A lone tyrosine is the only aromatic residue in this site on a CsgH-like domain-containing protein from Pontibacter. The rest is mostly β-strand, rich in serine and threonine, with two arginines supplying the charge.

Target sequence: MNLLLLMCLATIVFAGQQTQATPYDARIETEWQDGRLQISNVFENNSPGKANFTYKFRCSRQGRSGTSTTSQAGAFQAAPGQTVTLSQTTVSVSPADDLRLHLDVFRDGKPVATATYSSGQE

The starting design is an 88-residue minibinder: MLFDEIVDTIMNNLPKIDYMEIHLKKGDKEVDVIIYKDEDGKRHLEVYKKDVDEEEWKEVPVDVDLNKTGKLEESLEELNERIKKILN

Here is the predicted structure of the unmutated complex.
């Protein structure tokens, strides 16, 4: 009679969440095209849970001929591992213009991710 | 001119906008363009103007309907030309 060895192949139970650097990531992606700056505001949910978020985006341009400030806000959902494009904006930027971009993302009214861009930042 | 991109910005982002505010200042004039979403999910566009040294914003009449797709871009371009006149 063969006795089956009780396999102490310990079930390695991975408890909890994988290690990751940031659970929520926001970024402002820019691309120059024909003298215009294309701006894409992007959010990535690196957490294990689906959640509801809100965002606020501000684009400030100051130049010799005047100033422009654009504020934009909205609500969105992101599943685990999902990347969401929040907004896309194109601006004509003269070399003398001062351009500043600020993106904030909130969960339950609390800030969870941010990104900034300034003209002269490469 | 920096105001010419406003039409494209609205058109490209309209489905994603719950709120948008575009504040323009040139010389001693200011214009505020506000888009918001009401409780029924309908979007509204309002325009206000003032001189920089005044406190009270005055409404600029607009007949742009953000909830209809026909001729929306054309309506926004017309509005943008009116805004340019205000900012001179």
């Amino acid at each position: 009679m063969n006795l089956l060895l009780l396999m102490c192949l310990a079930t390695i139970v991975f408890a909890g969440q994988q290690t990751q650097a940031t659970p929520y990531d926001a970024r402002i992606e820019t691309e120059w095209q024909d003298g215009r700056l294309q701006i894409s505001n992007v959010f990535e949910n690196n957490s294990p849970g689906k959640a509801n978020f809100t965002y606020k985006f501000r684009c400030s341009r100051q130049g010799r001929s005047g100033t422009s400030t654009t504020s934009q806000a909205g609500a969105f959902q992101a599943a685990p591992g999902q990347t969401v494009t929040l907004s896309q904006t194109t601006v004509s930027v003269s070399p003398a213009d001062d351009l500043r971009l600020h993106l904030d993302v909130f969960r339950d009214g609390k800030p969870v991710a941010t990104a900034t861009y300034s003209s002269g930042q490469e | 001119m920096l105001f010419d991109e406003i039409v494209d910005t609205i058109m490209n982002n309209l489905p994603k906008i719950d709120y948008m505010e575009i504040h323009l200042k040139k010389g001693d004039k200011e214009v505020d363009v506000i888009i918001y979403k009401d409780e029924d999910g309908k979007r509204h566009l309002e325009v206000y103007k003032k001189d920089v040294d005044e406190e009270e914003w005055k409404e600029v009449p607009v007949d742009v309907d953000l909830n209809k797709t026909g001729k929306l871009e054309e309506s926004l371009e017309e509005l943008n030309e009116r805004i340019k006149k205000i900012l001179n």

The binder's first strand pairs with target residues T67 to A73, while its first helix lies against neighbouring strands. All structures and binding effects here are computational predictions, with no experimental measurement behind them. Each variant makes one or two swaps in the baseline, the best binder so far.

## Variant 1: E21Q

Binder E21, in the first strand, shares a backbone hydrogen bond with target S71. Glutamine is predicted to be tolerated, and the baseline stays. The bond persists, probably because it needs no particular side chain.

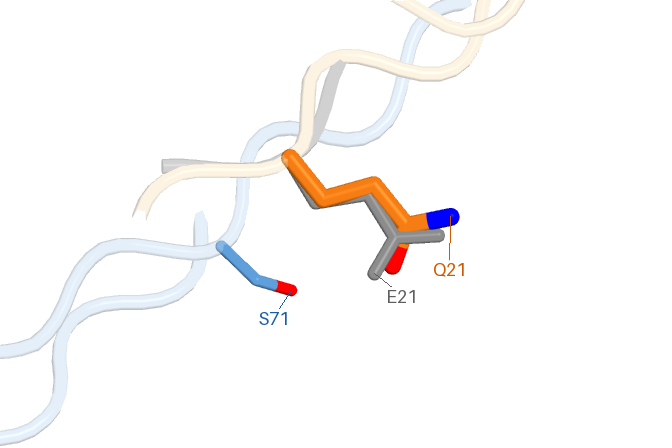
E21Q beside target S71, with the old side chain gray, the new one orange and target residues blue. Each close-up shows one of several predicted models, with close polar atoms joined by dashes; only those that persist from model to model count as bonds in the text.

## Variant 2: E5F

On the binder's helix, E5 forms a salt bridge with target R61, rests against T90, V91 and S92, and hydrogen-bonds to S92. Predicted binding is about the same, so the swap is not kept. Phenylalanine retains only the V91 contact, suggesting that the polar bonds are dispensable or offset by nonpolar packing.

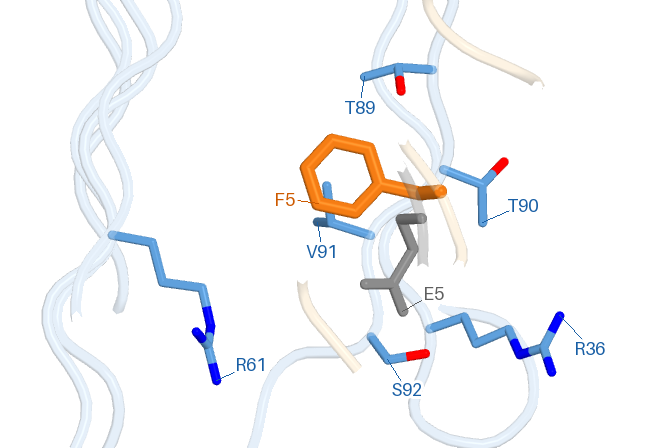
E5F with target R61, T90, V91 and S92.

## Variant 3: E5D+I17A

The same glutamate shortens by one carbon, and binder I17, a loop residue grazing target Q72 and A73, becomes alanine. The pair is predicted to be advantageous and becomes the baseline. D5 keeps the salt bridge to target R61, the packing against T90 and V91, and the bond to the S92 backbone. A17 only brushes target Y55 and A73. These contacts do not explain the gain, and neither swap can be credited alone.

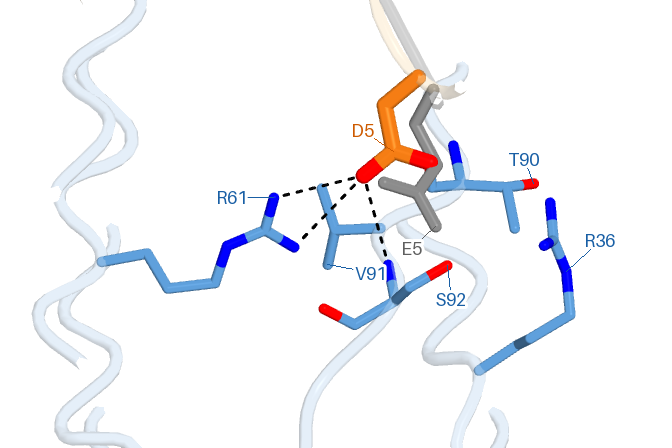
E5D with target R36, R61 and S92.

## Variant 4: D5L+D8E

Binder D5 pairs with target R61, while D8, a helical turn away, now has only slight contact with target R36. This variant is a poorer predicted binder and is dropped. L5 lies against target R36 and T90 to S92, E8 skims T90, and binder L2 stops packing against R61. Leucine may sit badly near the arginines, but the two swaps cannot be separated.

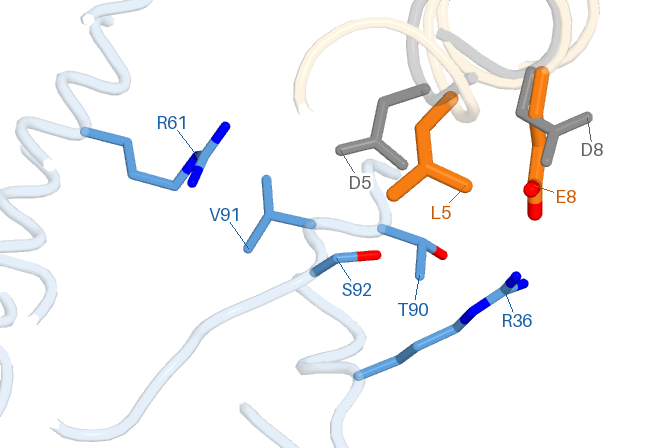
D5L+D8E with target R36, R61 and T90.

## Variant 5: A17G+I22L

Binder A17 lightly contacts target Y55 and A73, and strand residue I22 rests on target T70. Together the swaps are predicted to be damaging, and the baseline holds. G17 keeps the faint contacts, but L22 merely grazes target T69 and T70. Binder T9 gains a bond to the target T90 backbone, while binder N13 leaves target S87. A floppier loop or the loss of strand-favoring isoleucine could be responsible.

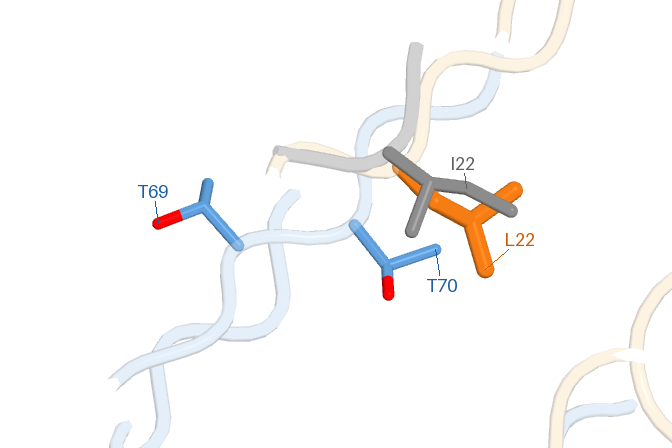
I22L beside target T69 and T70.

## Variant 6: D5N+H23F

Binder D5 gives up the charge that pairs with target R61, and H23, backbone-paired with target T69, becomes phenylalanine. The combination is predicted to be tolerated but is not adopted. F23 keeps the pairing, N5 makes no lasting contact, and binder A17 settles against target Q72. Again the salt bridge looks dispensable, unless other changes compensate.

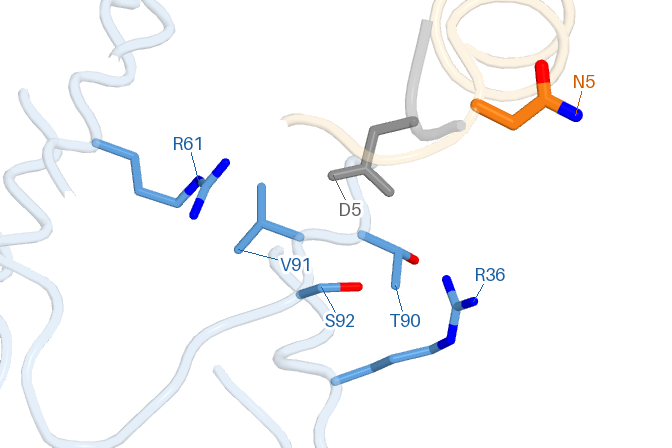
D5N with target R36, R61 and S92.

## Variant 7: K16F

At the end of the binder's helix, K16 hydrogen-bonds through its backbone to target Y55. Phenylalanine gives a better predicted binder, and the baseline becomes E5D+K16F+I17A. F16 keeps that bond and adds packing against target T85, L86 and S87, although binder N13 loses its S87 contact. The ring probably helps by covering surface that flexible, charged lysine leaves unused.

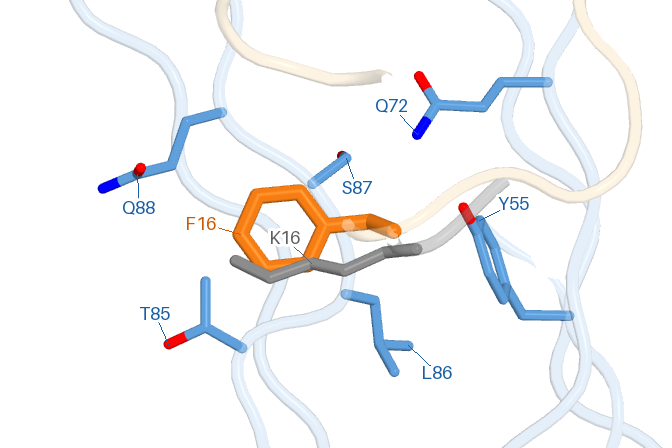
K16F with target Y55, T85, L86 and S87.

## Variant 8: L24Y

Binder L24, in the paired strand, sits against target S68. Tyrosine is predicted to be damaging and is discarded. It still meets S68, but binder L2 loses a backbone hydrogen bond to target R61, and binder D5 loses a salt bridge that the baseline makes with target R36. The larger ring may displace this end of the binder.

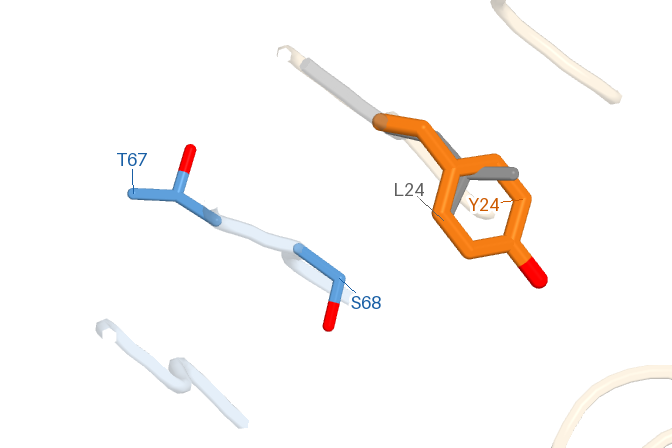
L24Y beside target T67 and S68.

## Variant 9: A17P

Binder A17 links helix to strand and leans on target Q72. With proline, the design is a poorer predicted binder, so alanine stays. The Q72 contact survives, but binder F16 loses its bond to target Y55 and its contact with T85, and binder N13 leaves Q72. Proline's constrained backbone probably distorts the turn.

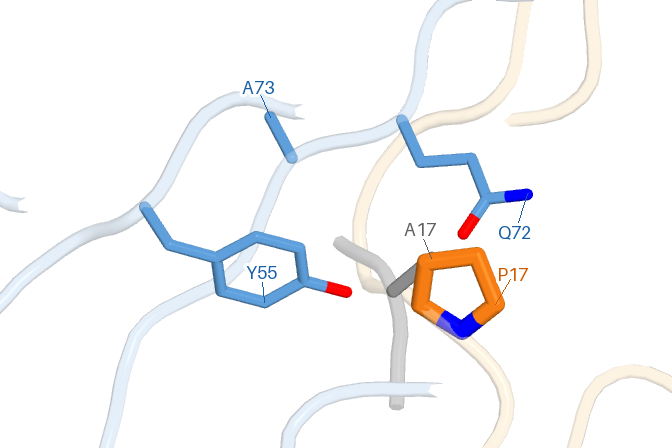
A17P with target Y55, Q72 and A73.

## Variant 10: N13H

From the binder's helix, N13 touches target Q72 and hydrogen-bonds to the Q88 backbone. This swap is predicted to be severely damaging and is not kept. Histidine trades the Q88 bond for one to Q72 and reaches S87, while binder F16 loses its links to target Y55 and T85. The added bulk may push the helix out of position.

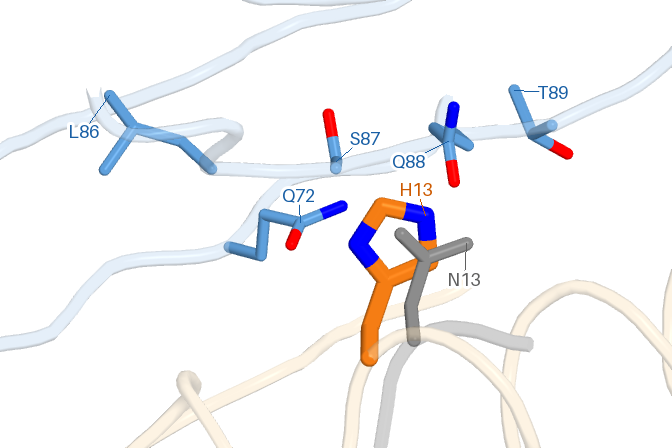
N13H with target Q72, S87 and Q88.

## Variant 11: Y19K

Binder Y19 pairs with target A73, backbone to backbone. Lysine is predicted to be tolerated, leaving the baseline unchanged. The pairing holds, although binder L2 loses its hydrogen bond to target R61. The aromatic ring apparently contributes little here.

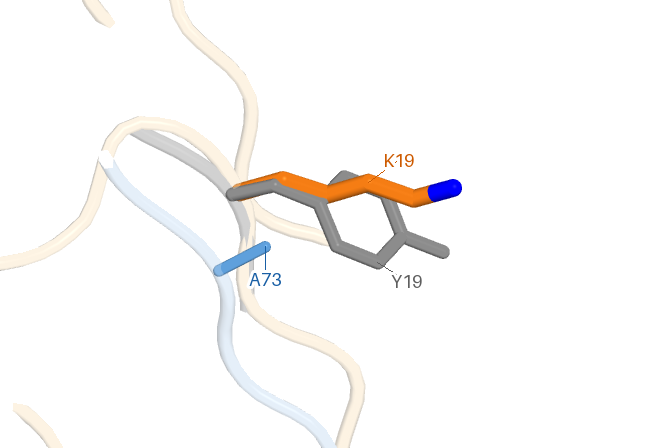
Y19K beside target A73.

## Variant 12: E21L

Binder E21, the backbone partner of target S71, now becomes nonpolar. The result is neither a better nor a poorer predicted binder, and glutamate stays. Leucine makes the same bond, suggesting that charge matters little at this position.

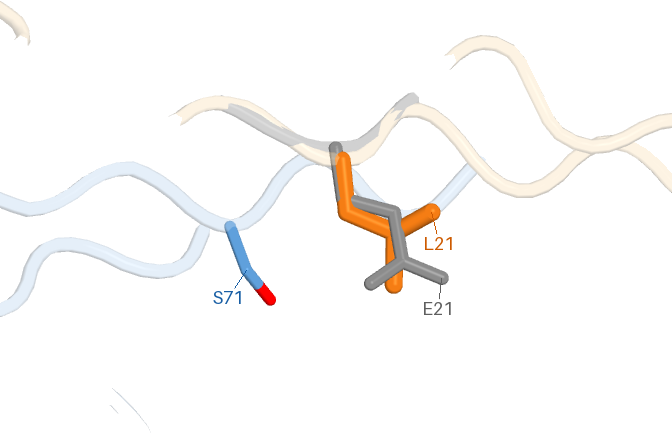
E21L beside target S71.

## Variant 13: D18V

D18 opens the binder's strand, pairing with target A73, touching G74 and hydrogen-bonding to the A75 backbone. Valine makes a far poorer predicted binder and is dropped. The A73 and G74 contacts remain, but the A75 bond disappears. Binder F16 now touches target Y55 without bonding to it and leaves T85, while binder N13 gains a bond to target S87. Aspartate's polar side chain probably anchors this corner in a way valine cannot.

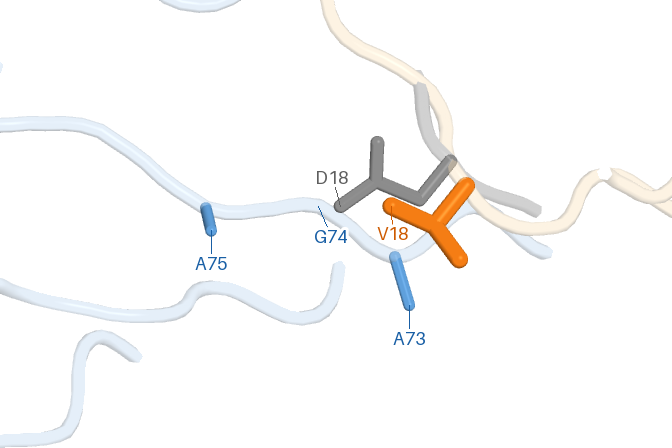
D18V with target A73, G74 and A75.

## Variant 14: D5M+D18F

Two binder aspartates change: D5, which bridges target R36 and R61 and bonds to S92, and D18, which spans target A73 to A75. The predicted damage is large, and neither swap is kept. M5 touches only target V91. F18 covers target A73 to A75 but lacks the A75 bond, and binder F16 switches its backbone bond from Y55 to A75. The D18V result makes position 18 a plausible cause, though methionine may contribute.

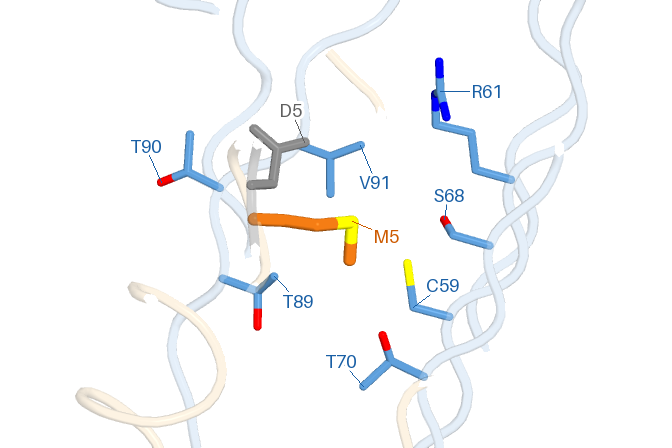
D5M with target R61, T90 and V91.

## Variant 15: I22S

In this baseline, binder I22 only skims target S68, T69 and T70. Serine is predicted to be damaging, so isoleucine remains. S22 does gain a hydrogen bond to target T70, so the contacts do not explain the loss. Isoleucine may instead support the binder's own strand and core.

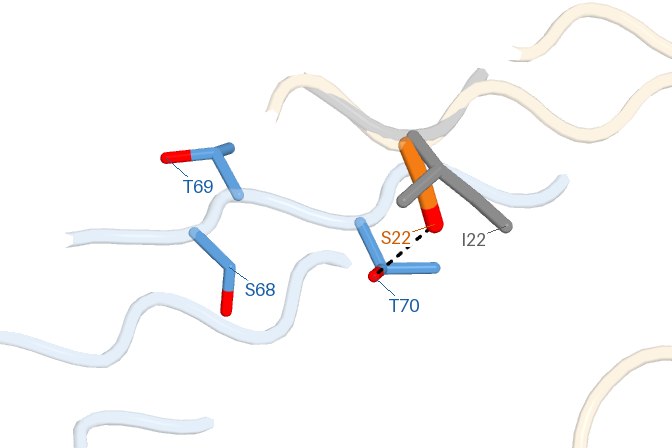
I22S with target S68, T69 and T70.

## Variant 16: N13G

Binder N13, which contacts target Q72 and bonds to the Q88 backbone, loses its side chain. The swap is predicted to be tolerated, and the baseline stands. Glycine scarcely reaches Q72, and binder F16 and A17 lose contact with target T85 and Q72, respectively. Set beside N13H, this suggests that crowding matters more than losing the Q88 bond.

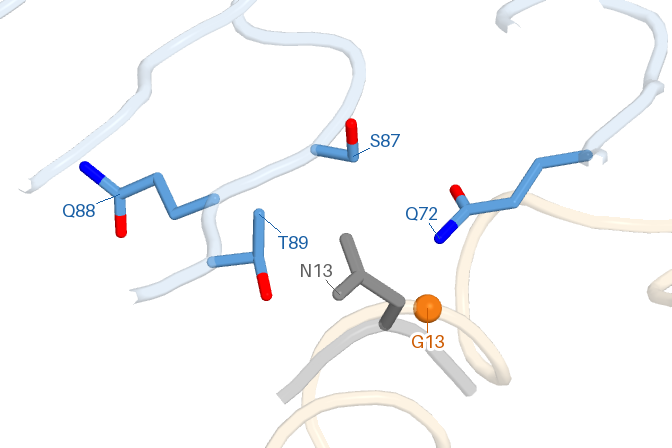
N13G with target Q72, S87 and Q88.

## Variant 17: L2A+K26E

Binder L2 bonds through its backbone to target R61 and nestles against R61 and G66 to S68. Binder K26 just reaches target S65 and G66. The double swap yields a poorer predicted binder and is set aside. A2 keeps the bond but packs only against target G66, and E26 remains peripheral. Binder D5 and D8 lose their salt bridges to target R61 and R36, respectively. Lost leucine packing is a likely cause, but the charge reversal cannot be excluded.

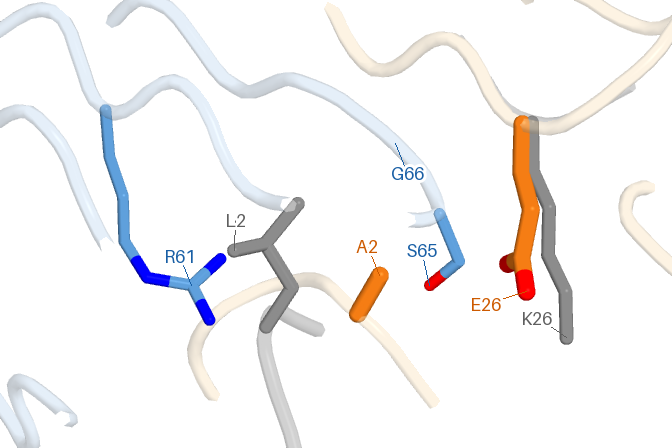
L2A+K26E with target R61, S65 and G66, the old binder overlaid on the new pose.

## Variant 18: E21I

Binder E21, paired with target S71, takes a β-branched side chain. Isoleucine is predicted to be tolerated and is not carried forward. The backbone bond persists amid small packing shifts nearby. As with glutamine and leucine, the backbone seems to do the work.

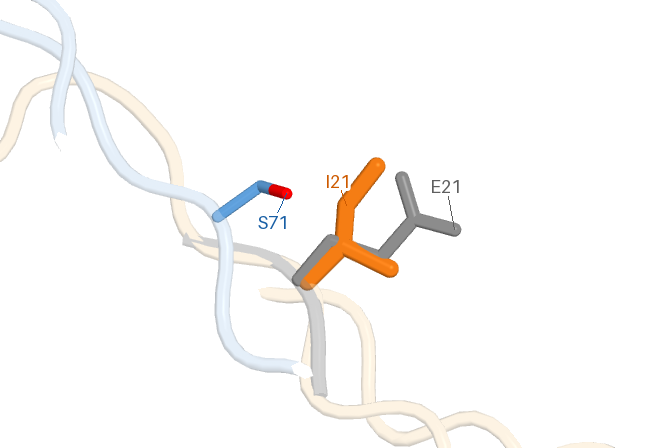
E21I beside target S71.

## The final design and what the predictions favor

The best design carries E5D+K16F+I17A and is a far better predicted binder than the start, with a confidently modelled interface.

Final sequence: MLFDDIVDTIMNNLPFADYMEIHLKKGDKEVDVIIYKDEDGKRHLEVYKKDVDEEEWKEVPVDVDLNKTGKLEESLEELNERIKKILN

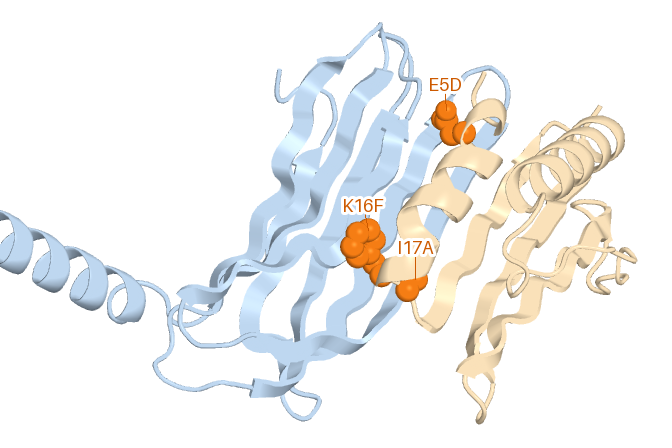
The final complex, with the target pale blue, the binder pale orange and side chains that differ from the start as orange spheres.

The predictions favor a binder strand that pairs with target T67 to A73 through its backbone. Binder positions 19 and 21 accept different side chains, as 23 appears to. Position 18 favors aspartate, which bonds to the target A75 backbone, while 22 favors isoleucine and 24 leucine over tyrosine.

On and beside the binder's helix, they favor phenylalanine at 16 against target T85 to S87, alanine at 17 and a small residue at 13. Leucine at 2 and aspartates at 5 and 8 engage the target's arginines, although the charge at 5 does not appear essential. The clearest things to avoid are histidine at 13 and a nonpolar residue at 18, followed by proline at 17, serine at 22 and tyrosine at 24.